# Mutations at the interface of a minibinder with UPF0178 protein DCR13_04170

The starting design is a 67-residue helical minibinder modelled against UPF0178 protein DCR13_04170 from Gammaproteobacteria.

Target sequence: MIIWVDADACPKPIKAILIRNAQKRHIDTYFIANHSVSLPPSTFLKKYQVAQGFDMADNAILQRLQAGDILVSQDIPLAAEAITIGAQVITPRGERYTEDNIAMALSQRNAMTALRDLGVVTGGVKAFSQIDSKRFADNLTLLFNQHQL

Starting design: PAFTEEERNRALDYVIRGLSGYPPPESPEDQARNREAFDRWLANLSDEERADVLAWVREDYGDVRLQ

The two are predicted to dock like this:
Amino acid sequence: MIIWVDADACPKPIKAILIRNAQKRHIDTYFIANHSVSLPPSTFLKKYQVAQGFDMADNAILQRLQAGDILVSQDIPLAAEAITIGAQVITPRGERYTEDNIAMALSQRNAMTALRDLGVVTGGVKAFSQIDSKRFADNLTLLFNQHQL
Amino acid sequence: PAFTEEERNRALDYVIRGLSGYPPPESPEDQARNREAFDRWLANLSDEERADVLAWVREDYGDVRLQ
Repeated sequence: MIIWVDADACPKPIKAILIRNAQKRHIDTYFIANHSVSLPPSTFLKKYQVAQGFDMADNAILQRLQAGDILVSQDIPLAAEAITIGAQVITPRGERYTEDNIAMALSQRNAMTALRDLGVVTGGVKAFSQIDSKRFADNLTLLFNQHQL
Repeated sequence: PAFTEEERNRALDYVIRGLSGYPPPESPEDQARNREAFDRWLANLSDEERADVLAWVREDYGDVRLQ
């Protein structure tokens, strides 16, 4: 089992949680970004820098992702592809995407985007907080338990 | 055997718990022990590995005085 992280949009508290769990649980964790991600030395922390460009990180992840792996990303189209491969998806805010909910998640995202584009909804997305960090850590642990780690 | 896995985890927790705050250190005494482990870990790293740690801390937490 490998954890794949879309590091271009990974909040620093989530990066810290992933580093701690990778080292503590001995789980290979790849940080994929269009920049060089700074990481402490560890045999379990790996990085892969992609060229800047549309979908470059997504394509690198999808070319390497295997069934049973974990994807950390808030990108719903990427999550949908990962689920088709048989990977588990968790967002930086700790939400799980599955075959059962991904179609609704896409629909809700598209509807909210349309409302914002029309100016009907202001304010947008809530700021990232320690509540989000706790939910992510708890739900990541549940994923590990489901893989019987 | 110079460095146990527990000591390495404490060294990482100096940064992760002490600078990020999630979860925060259990006490000031716990963070002091984590700092001691961090200082020993940093001293035992190669020059290249030490630079990686410093780049990581600077990138994620800003210009924090580690020594």

The binder's first helix lies along the target helix bearing Ala16, Ile19, Arg20 and Gln23. Its third helix meets the target's Lys12, Lys15 and Ser38–Pro41 loop, while binder Tyr22 reaches a separate target helix at Ser133 and Lys134.

All structures and binding outcomes here come from computation, and none has been measured. Each mutant is made from, and compared with, the current lead, initially the starting design. Mutations are always in the binder.

## The target's Ser38–Pro41 loop and neighbouring helices

The first mutant changes Trp56 to Tyr. In helix 3, the tryptophan rests against target Ile19, Ser38, Leu39 and Pro40. Predicted binding is sharply reduced, and the starting design stays. No reliable pose emerges, perhaps because the smaller, more polar ring cannot cover this largely nonpolar patch as the indole does.

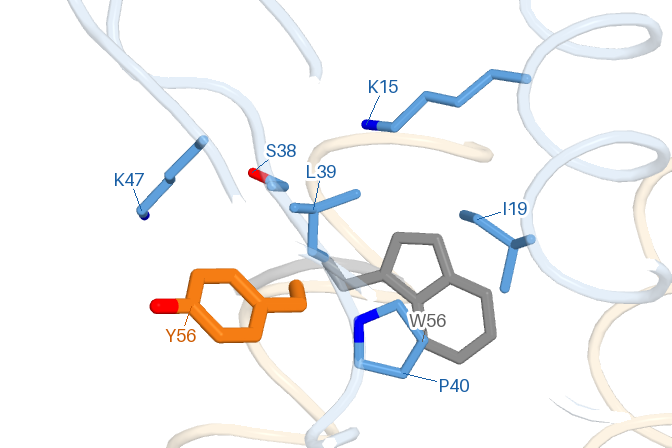
Trp56 to Tyr, with the old side chain in gray, the new one in orange and target residues, including Ile19, Ser38, Leu39 and Pro40, in blue. Each close-up shows one of several predicted models, with close polar atoms joined by dashes; the text goes by what most predictions agree on, which may be fewer bonds.

The next combines Arg8 to His, Arg17 to Lys and Tyr22 to Phe. Arg8 hydrogen-bonds to the target's Gln23 and Pro41 backbone, Arg17 sits near the like-charged target Arg20, and Tyr22 lies against target Ser133 and Lys134. This mutant underperforms badly in silico and is dropped. Its placement is uncertain. Histidine's shorter reach or the missing tyrosine hydroxyl could matter, but the mutations cannot be separated.

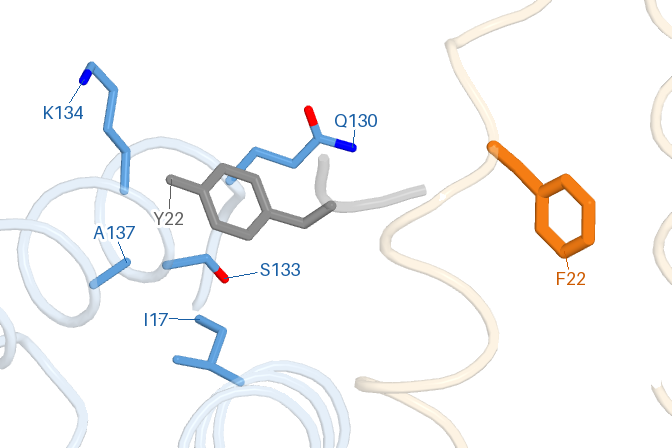
Tyr22 to Phe, overlaid on the earlier pose near target Ile17, Ser133, Lys134 and Ala137.

Glu49 to Ala is paired with Glu59 to Gln in helix 3. Glu49 leans on target Pro41, while Glu59 forms a salt bridge with target Lys15 and hydrogen bonds with Lys12 and Ser38. Predicted binding is improved, and the pair becomes the current lead. Ala49 only grazes Pro41. Gln59 hydrogen-bonds to Lys15 and the backbone of target Ser36 and Ser38, and packs against Val37 and Ser38. An amide both donates and accepts hydrogen bonds, which may suit this exposed backbone, although the gain belongs to the pair.

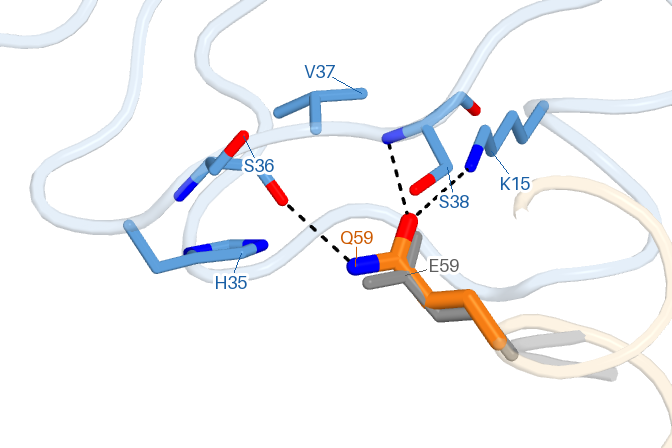
Glu59 to Gln beside target Lys15, Ser36, Val37 and Ser38.

## Helix 1 and the end of helix 3

Another mutant carries Glu5 to Gly and Val53 to Met. Glu5 hydrogen-bonds to target His26, and Val53 touches target Pro41. The combination is expected to hurt considerably and is discarded. It yields no dependable pose. Glycine removes the polar side chain and can loosen a helix, while the longer methionine may crowd the proline.

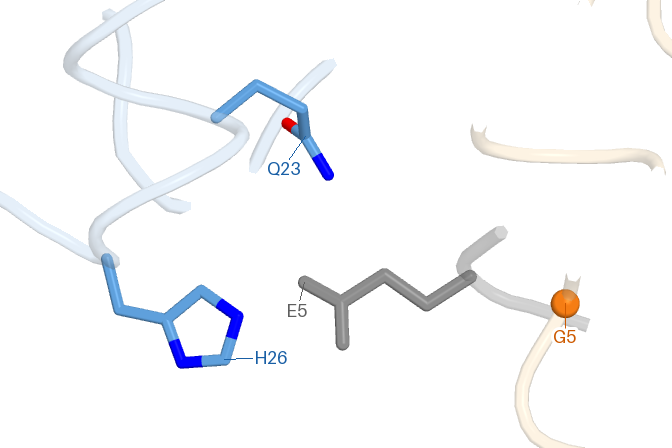
Glu5 to Gly, superimposed on the earlier pose near target Gln23 and His26.

Arg8 to Lys comes with Asp13 to Glu. In the current lead, Arg8 only brushes target Gln23, and Asp13 forms a salt bridge with target Arg20. Predicted binding falls steeply, so neither is kept. The mutant cannot be placed with confidence. Both charges are preserved, suggesting that side-chain length or shape matters at one or both positions.

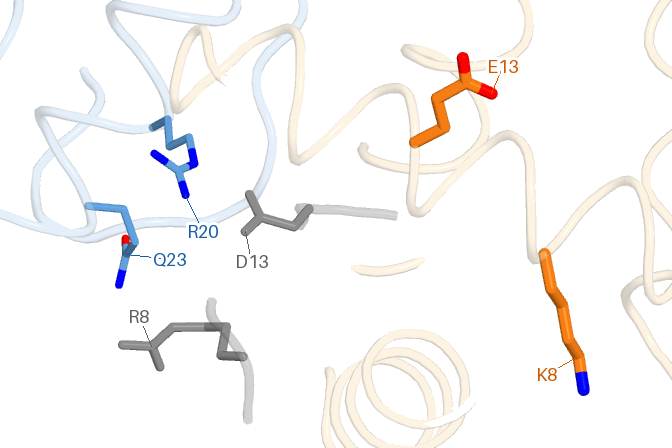
Asp13 to Glu and Arg8 to Lys, overlaid on the earlier pose with target Arg20 and Gln23.

Arg8 to Leu is next joined by Gln59 to Glu, altering the light contact with target Gln23 and the hydrogen bonds to target Lys15, Ser36 and Ser38. The mutant falls far behind the current lead in silico and is set aside. The binder shifts, with Leu8 still just reaching Gln23 and Glu59 engaging only Ser38. Losing the amide's wider network is a plausible cause, but Leu8 may contribute.

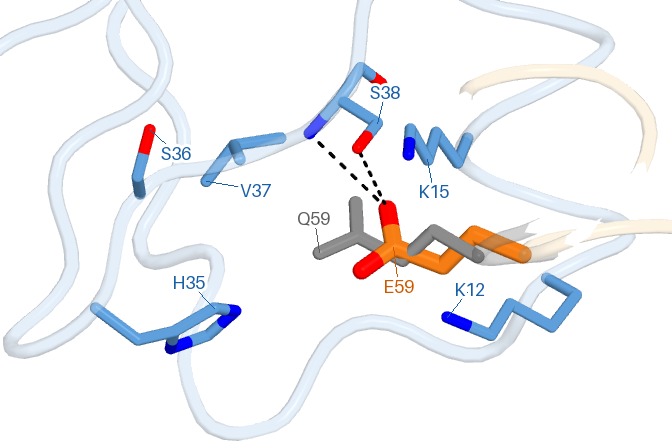
Gln59 to Glu near target Lys15, Ser36, Val37 and Ser38.

A triple mutant changes Asn9 to Val, Gln59 to Leu and Asp60 to Thr. Asn9 skims target Gln23 and Lys24, Gln59 bonds to the target's Lys15 and serine-bearing loop, and Asp60 lies against target Lys12 and Lys15, pairing its charge with the latter. Predicted binding is greatly reduced, and the current lead stands. No clear pose results. Leucine cannot make the amide's hydrogen bonds and threonine cannot form a salt bridge, which probably leaves this polar region poorly matched.

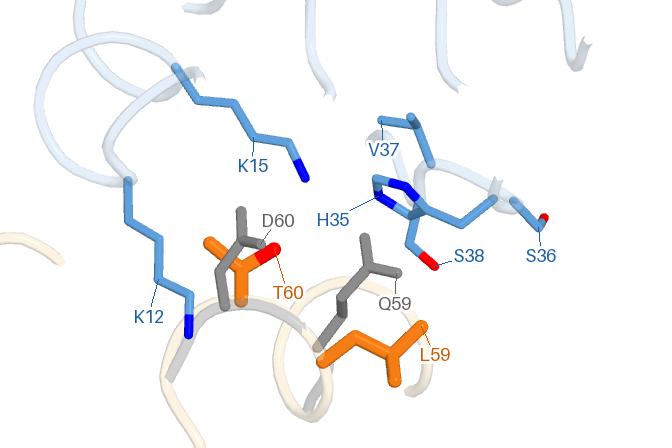
Gln59 to Leu and Asp60 to Thr, laid over the earlier pose beside target Lys12, Lys15, Ser36 and Ser38.

## The target helices bearing Arg20 and Lys134

Arg8 to Leu now accompanies Tyr22 to Phe. Arg8 has little contact with target Gln23, whereas Tyr22 nestles among target Ile17, Ser133, Lys134 and Ala137. These mutations are expected to hurt substantially and are not retained. The model finds no convincing placement. The earlier contacts do not explain so large a loss, since Arg8 is peripheral and the aromatic ring remains.

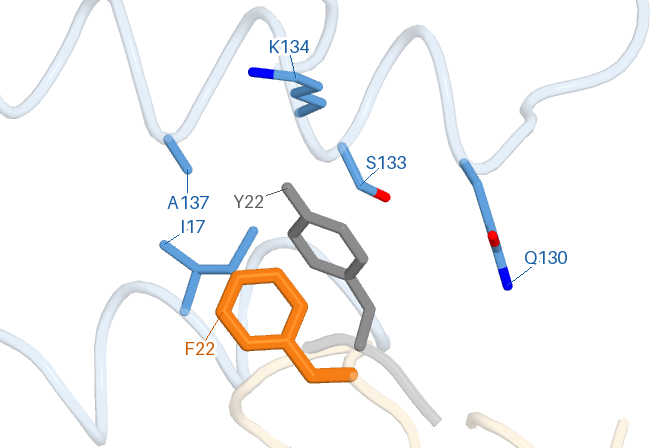
Tyr22 to Phe, superimposed on the earlier pose among target Ile17, Ser133, Lys134 and Ala137.

Asn9 to Leu, Ile16 to Trp and Asp52 to Ser are made together. Ile16 packs against target Ala16, Ile19 and Arg20. Asn9 grazes target Gln23 and Lys24, and Asp52 grazes target Leu39 and Pro41. The mutant strongly underperforms in silico and is rejected. It has no trustworthy pose. A bulky indole between closely packed helices is a likely obstacle, though it is not tested alone.

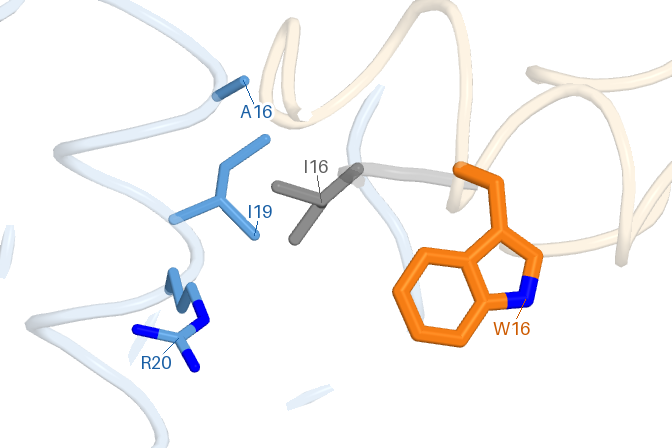
Ile16 to Trp, overlaid on the earlier pose against target Ala16, Ile19 and Arg20.

Ile16 to Thr, on its own, alters the same contact with target Ala16, Ile19 and Arg20. This mutant outperforms the current lead in silico and replaces it. Threonine keeps those partners, while binder Glu5 loses its packing against target His26. The contacts offer no clear explanation, but a smaller branched side chain may fit more easily, with a hydroxyl tolerated near the arginine.

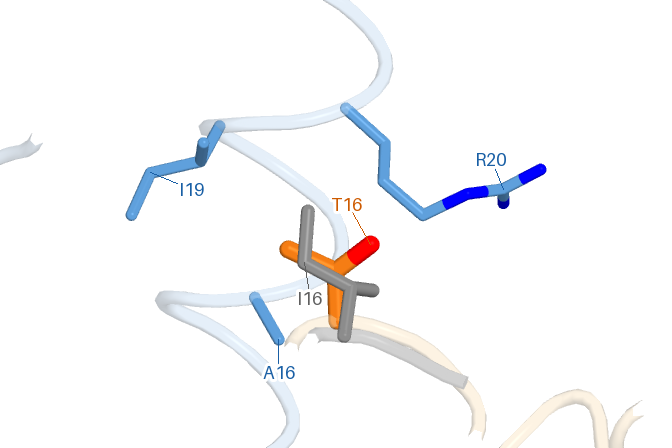
Ile16 to Thr facing target Ala16, Ile19 and Arg20.

Asn9 to Leu is then made alone, where the asparagine now rests on target Lys24. Predicted binding is essentially unchanged, and the current lead keeps Asn9. Leucine touches target Gln23 as well as Lys24, and packing against target Arg20 passes from binder Thr16 to Asp13. The position appears to accept either a polar or a nonpolar side chain of this size.

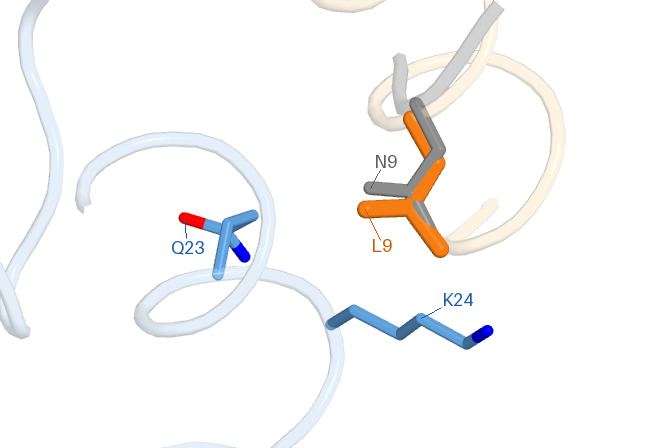
Asn9 to Leu beside target Gln23 and Lys24.

A further mutant combines Thr16 to Phe, Asp52 to Met and Val53 to Trp. Thr16 meets target Ala16, Ile19 and Arg20, Asp52 lies at the edge of target Leu39, and Val53 touches target Pro41. Predicted binding is much reduced, and the mutations are dropped. The binder moves to another site, with Phe16 on target Met112, Val120 and Thr122, Met52 near target Ser107, and Trp53 contacting target Met104, Ser107 and Gln108. The added bulk probably no longer fits the original surface.

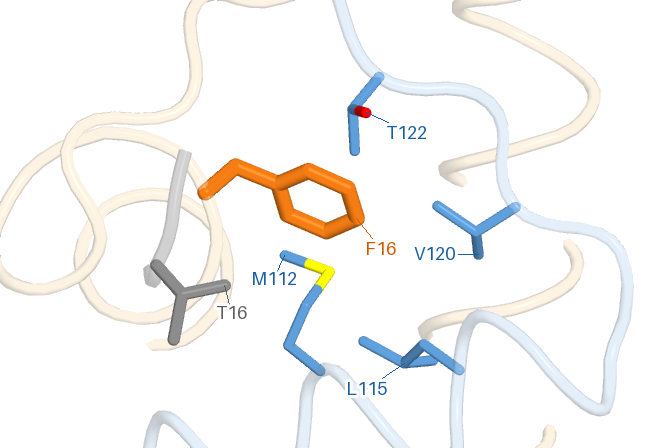
Thr16 to Phe near target Met112, Val120 and Thr122, with the old binder laid onto the new pose.

## The edge at target Gln23, Lys24 and His26

Glu5 to Asp, Asn9 to Leu and Ala49 to Glu are combined. Glu5 hydrogen-bonds to target His26, Asn9 rests on target Lys24, and Ala49 scarcely reaches target Pro41. Together they are expected to help, and all three enter the current lead. Asp5 and Leu9 keep the same partners, while the restored Glu49 and binder Leu45 pack against Pro41. Packing on target Arg20 again passes from Thr16 to Asp13. Since Leu9 alone made little difference, the shorter acid or fuller coverage of Pro41 may be responsible.

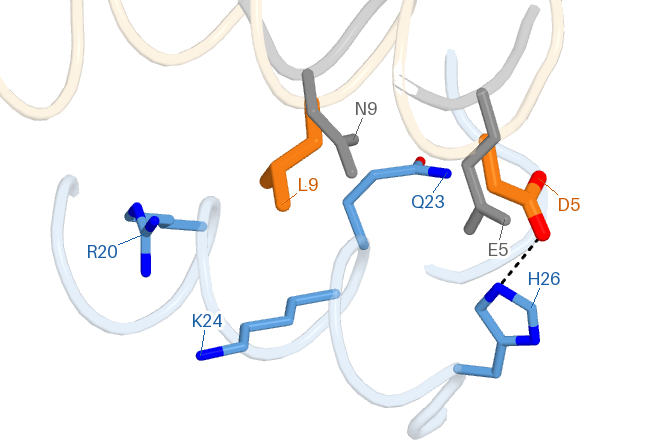
Glu5 to Asp and Asn9 to Leu alongside target Gln23, Lys24 and His26.

Leu12 to Ile is paired with Tyr22 to Phe. Leu12 sits between target Gln23 and Pro40, and Tyr22 contacts target Ser133, Lys134 and Ala137. The pair underperforms by a wide margin in silico and is discarded. No pose is well defined. Isoleucine's branching near the backbone may disturb the fit. Every Phe22 mutant fares poorly, hinting at a role for the hydroxyl, but each carries other mutations.

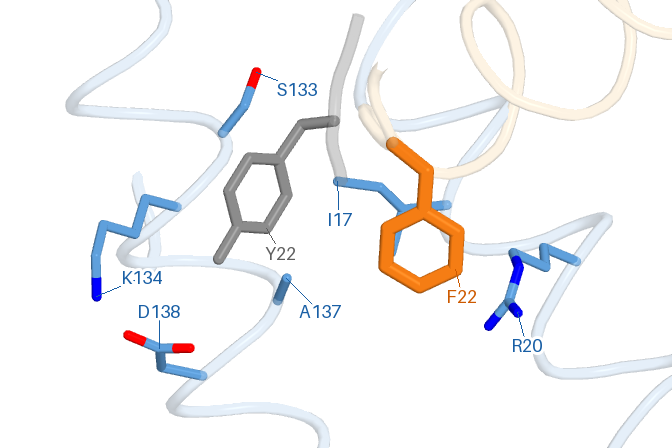
Tyr22 to Phe, laid over the earlier pose near target Ser133, Lys134 and Ala137.

Asp5 to Glu and Leu9 to Phe change the residues that hydrogen-bond to target His26 and pack on target Lys24, respectively. Predicted binding drops heavily, leaving the current lead in place. Glu5 only brushes target Gln23 and His26. Phe9 spreads over target Arg20 and Lys24, while binder Asp13 and Arg17 lose their packing on Arg20. Because Glu5 bonds to His26 in earlier leads, the ring is the likelier disturbance.

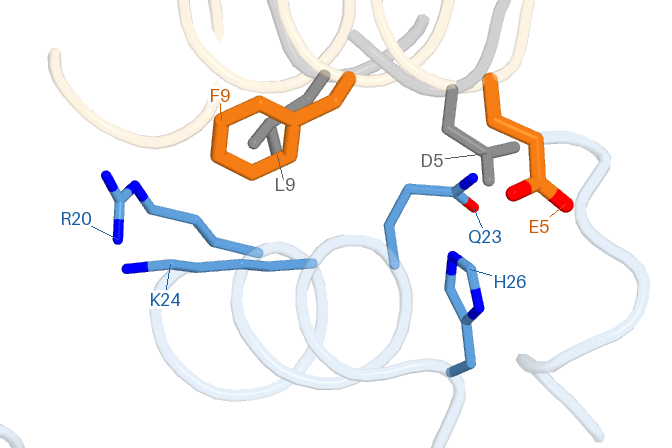
Leu9 to Phe and Asp5 to Glu near target Arg20, Gln23, Lys24 and His26.

Asp5 to Ala, Leu9 to Phe and Ser20 to Asp form another mutant. Asp5 bonds to target His26, Leu9 lies on target Lys24, and Ser20 lightly touches target Lys12, Pro13 and Ala16. The set is expected to hurt markedly and is not adopted. Ala5 loses the hydrogen bond, and Phe9 covers target Arg20, Gln23 and Lys24. Asp20 packs on target Pro13 and Gln130 and hydrogen-bonds to Ser133. Binder Thr16 leaves target Ile19 to bond with Arg20, from which binder Arg17 withdraws. The new contacts apparently do not offset the rearrangement of helix 1 and the lost His26 bond.

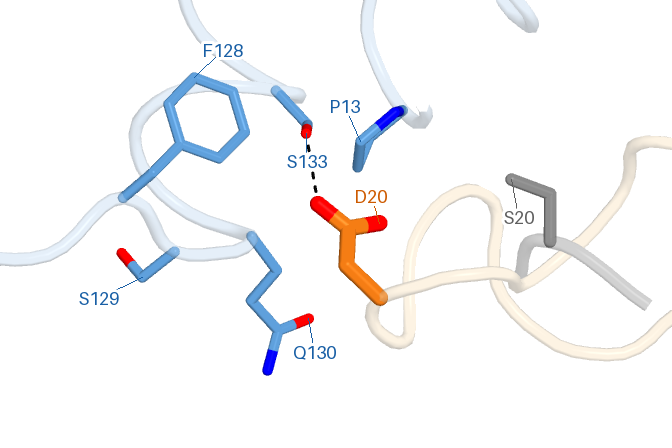
Ser20 to Asp near target Pro13, Gln130 and Ser133, with the old binder superimposed on the new pose.

## The resulting design and the target's preferences

The best design carries Glu5 to Asp, Asn9 to Leu, Ile16 to Thr and Glu59 to Gln, with position 49 back at its original glutamate. It far outperforms the starting design in silico, and its interface is modelled with confidence.

Final design: PAFTDEERLRALDYVTRGLSGYPPPESPEDQARNREAFDRWLANLSDEERADVLAWVRQDYGDVRLQ

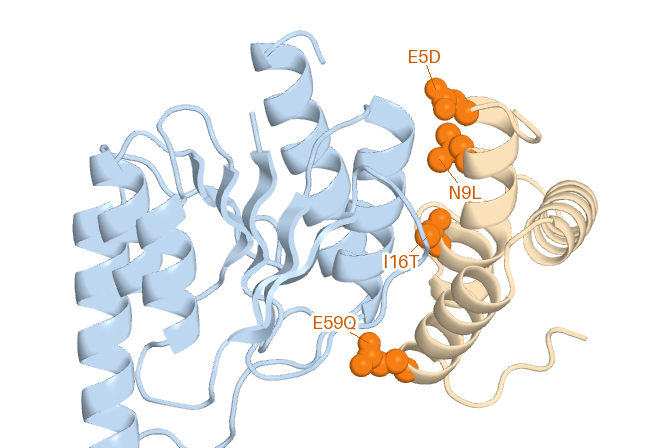
The whole final complex, with the target in pale blue, the binder in pale orange and side chains that differ from the start as orange spheres.

The predictions favor a snug, largely nonpolar centre. Binder Trp56 covers target Ile19 and Ser38–Pro40, Leu12 meets target Gln23 and Pro40, and binder Trp41, Leu45, Glu49 and Val53 surround target Pro41. Single mutations support tryptophan over tyrosine at position 56, and the compact threonine over isoleucine at position 16.

Around this centre, the models favor matched polar groups, on less direct evidence: Asp5 for target His26, Asp13 for target Arg20, Asp60 for target Lys12 and Lys15, and the Gln59 amide for Lys15 and the Ser36–Ser38 backbone. Tyr22 bridges to target Ser133, Lys134 and Ala137, and position 9 accepts asparagine or leucine.

Judging from combined mutations, the predictions advise against aromatic rings at binder positions 9 and 16, extra bulk at 53, and removal of the polar groups at 5, 59 and 60. Arg8, Leu12, Asp13 and Tyr22 are best retained, since even conservative replacements there appear only in mutants with much weaker predicted binding.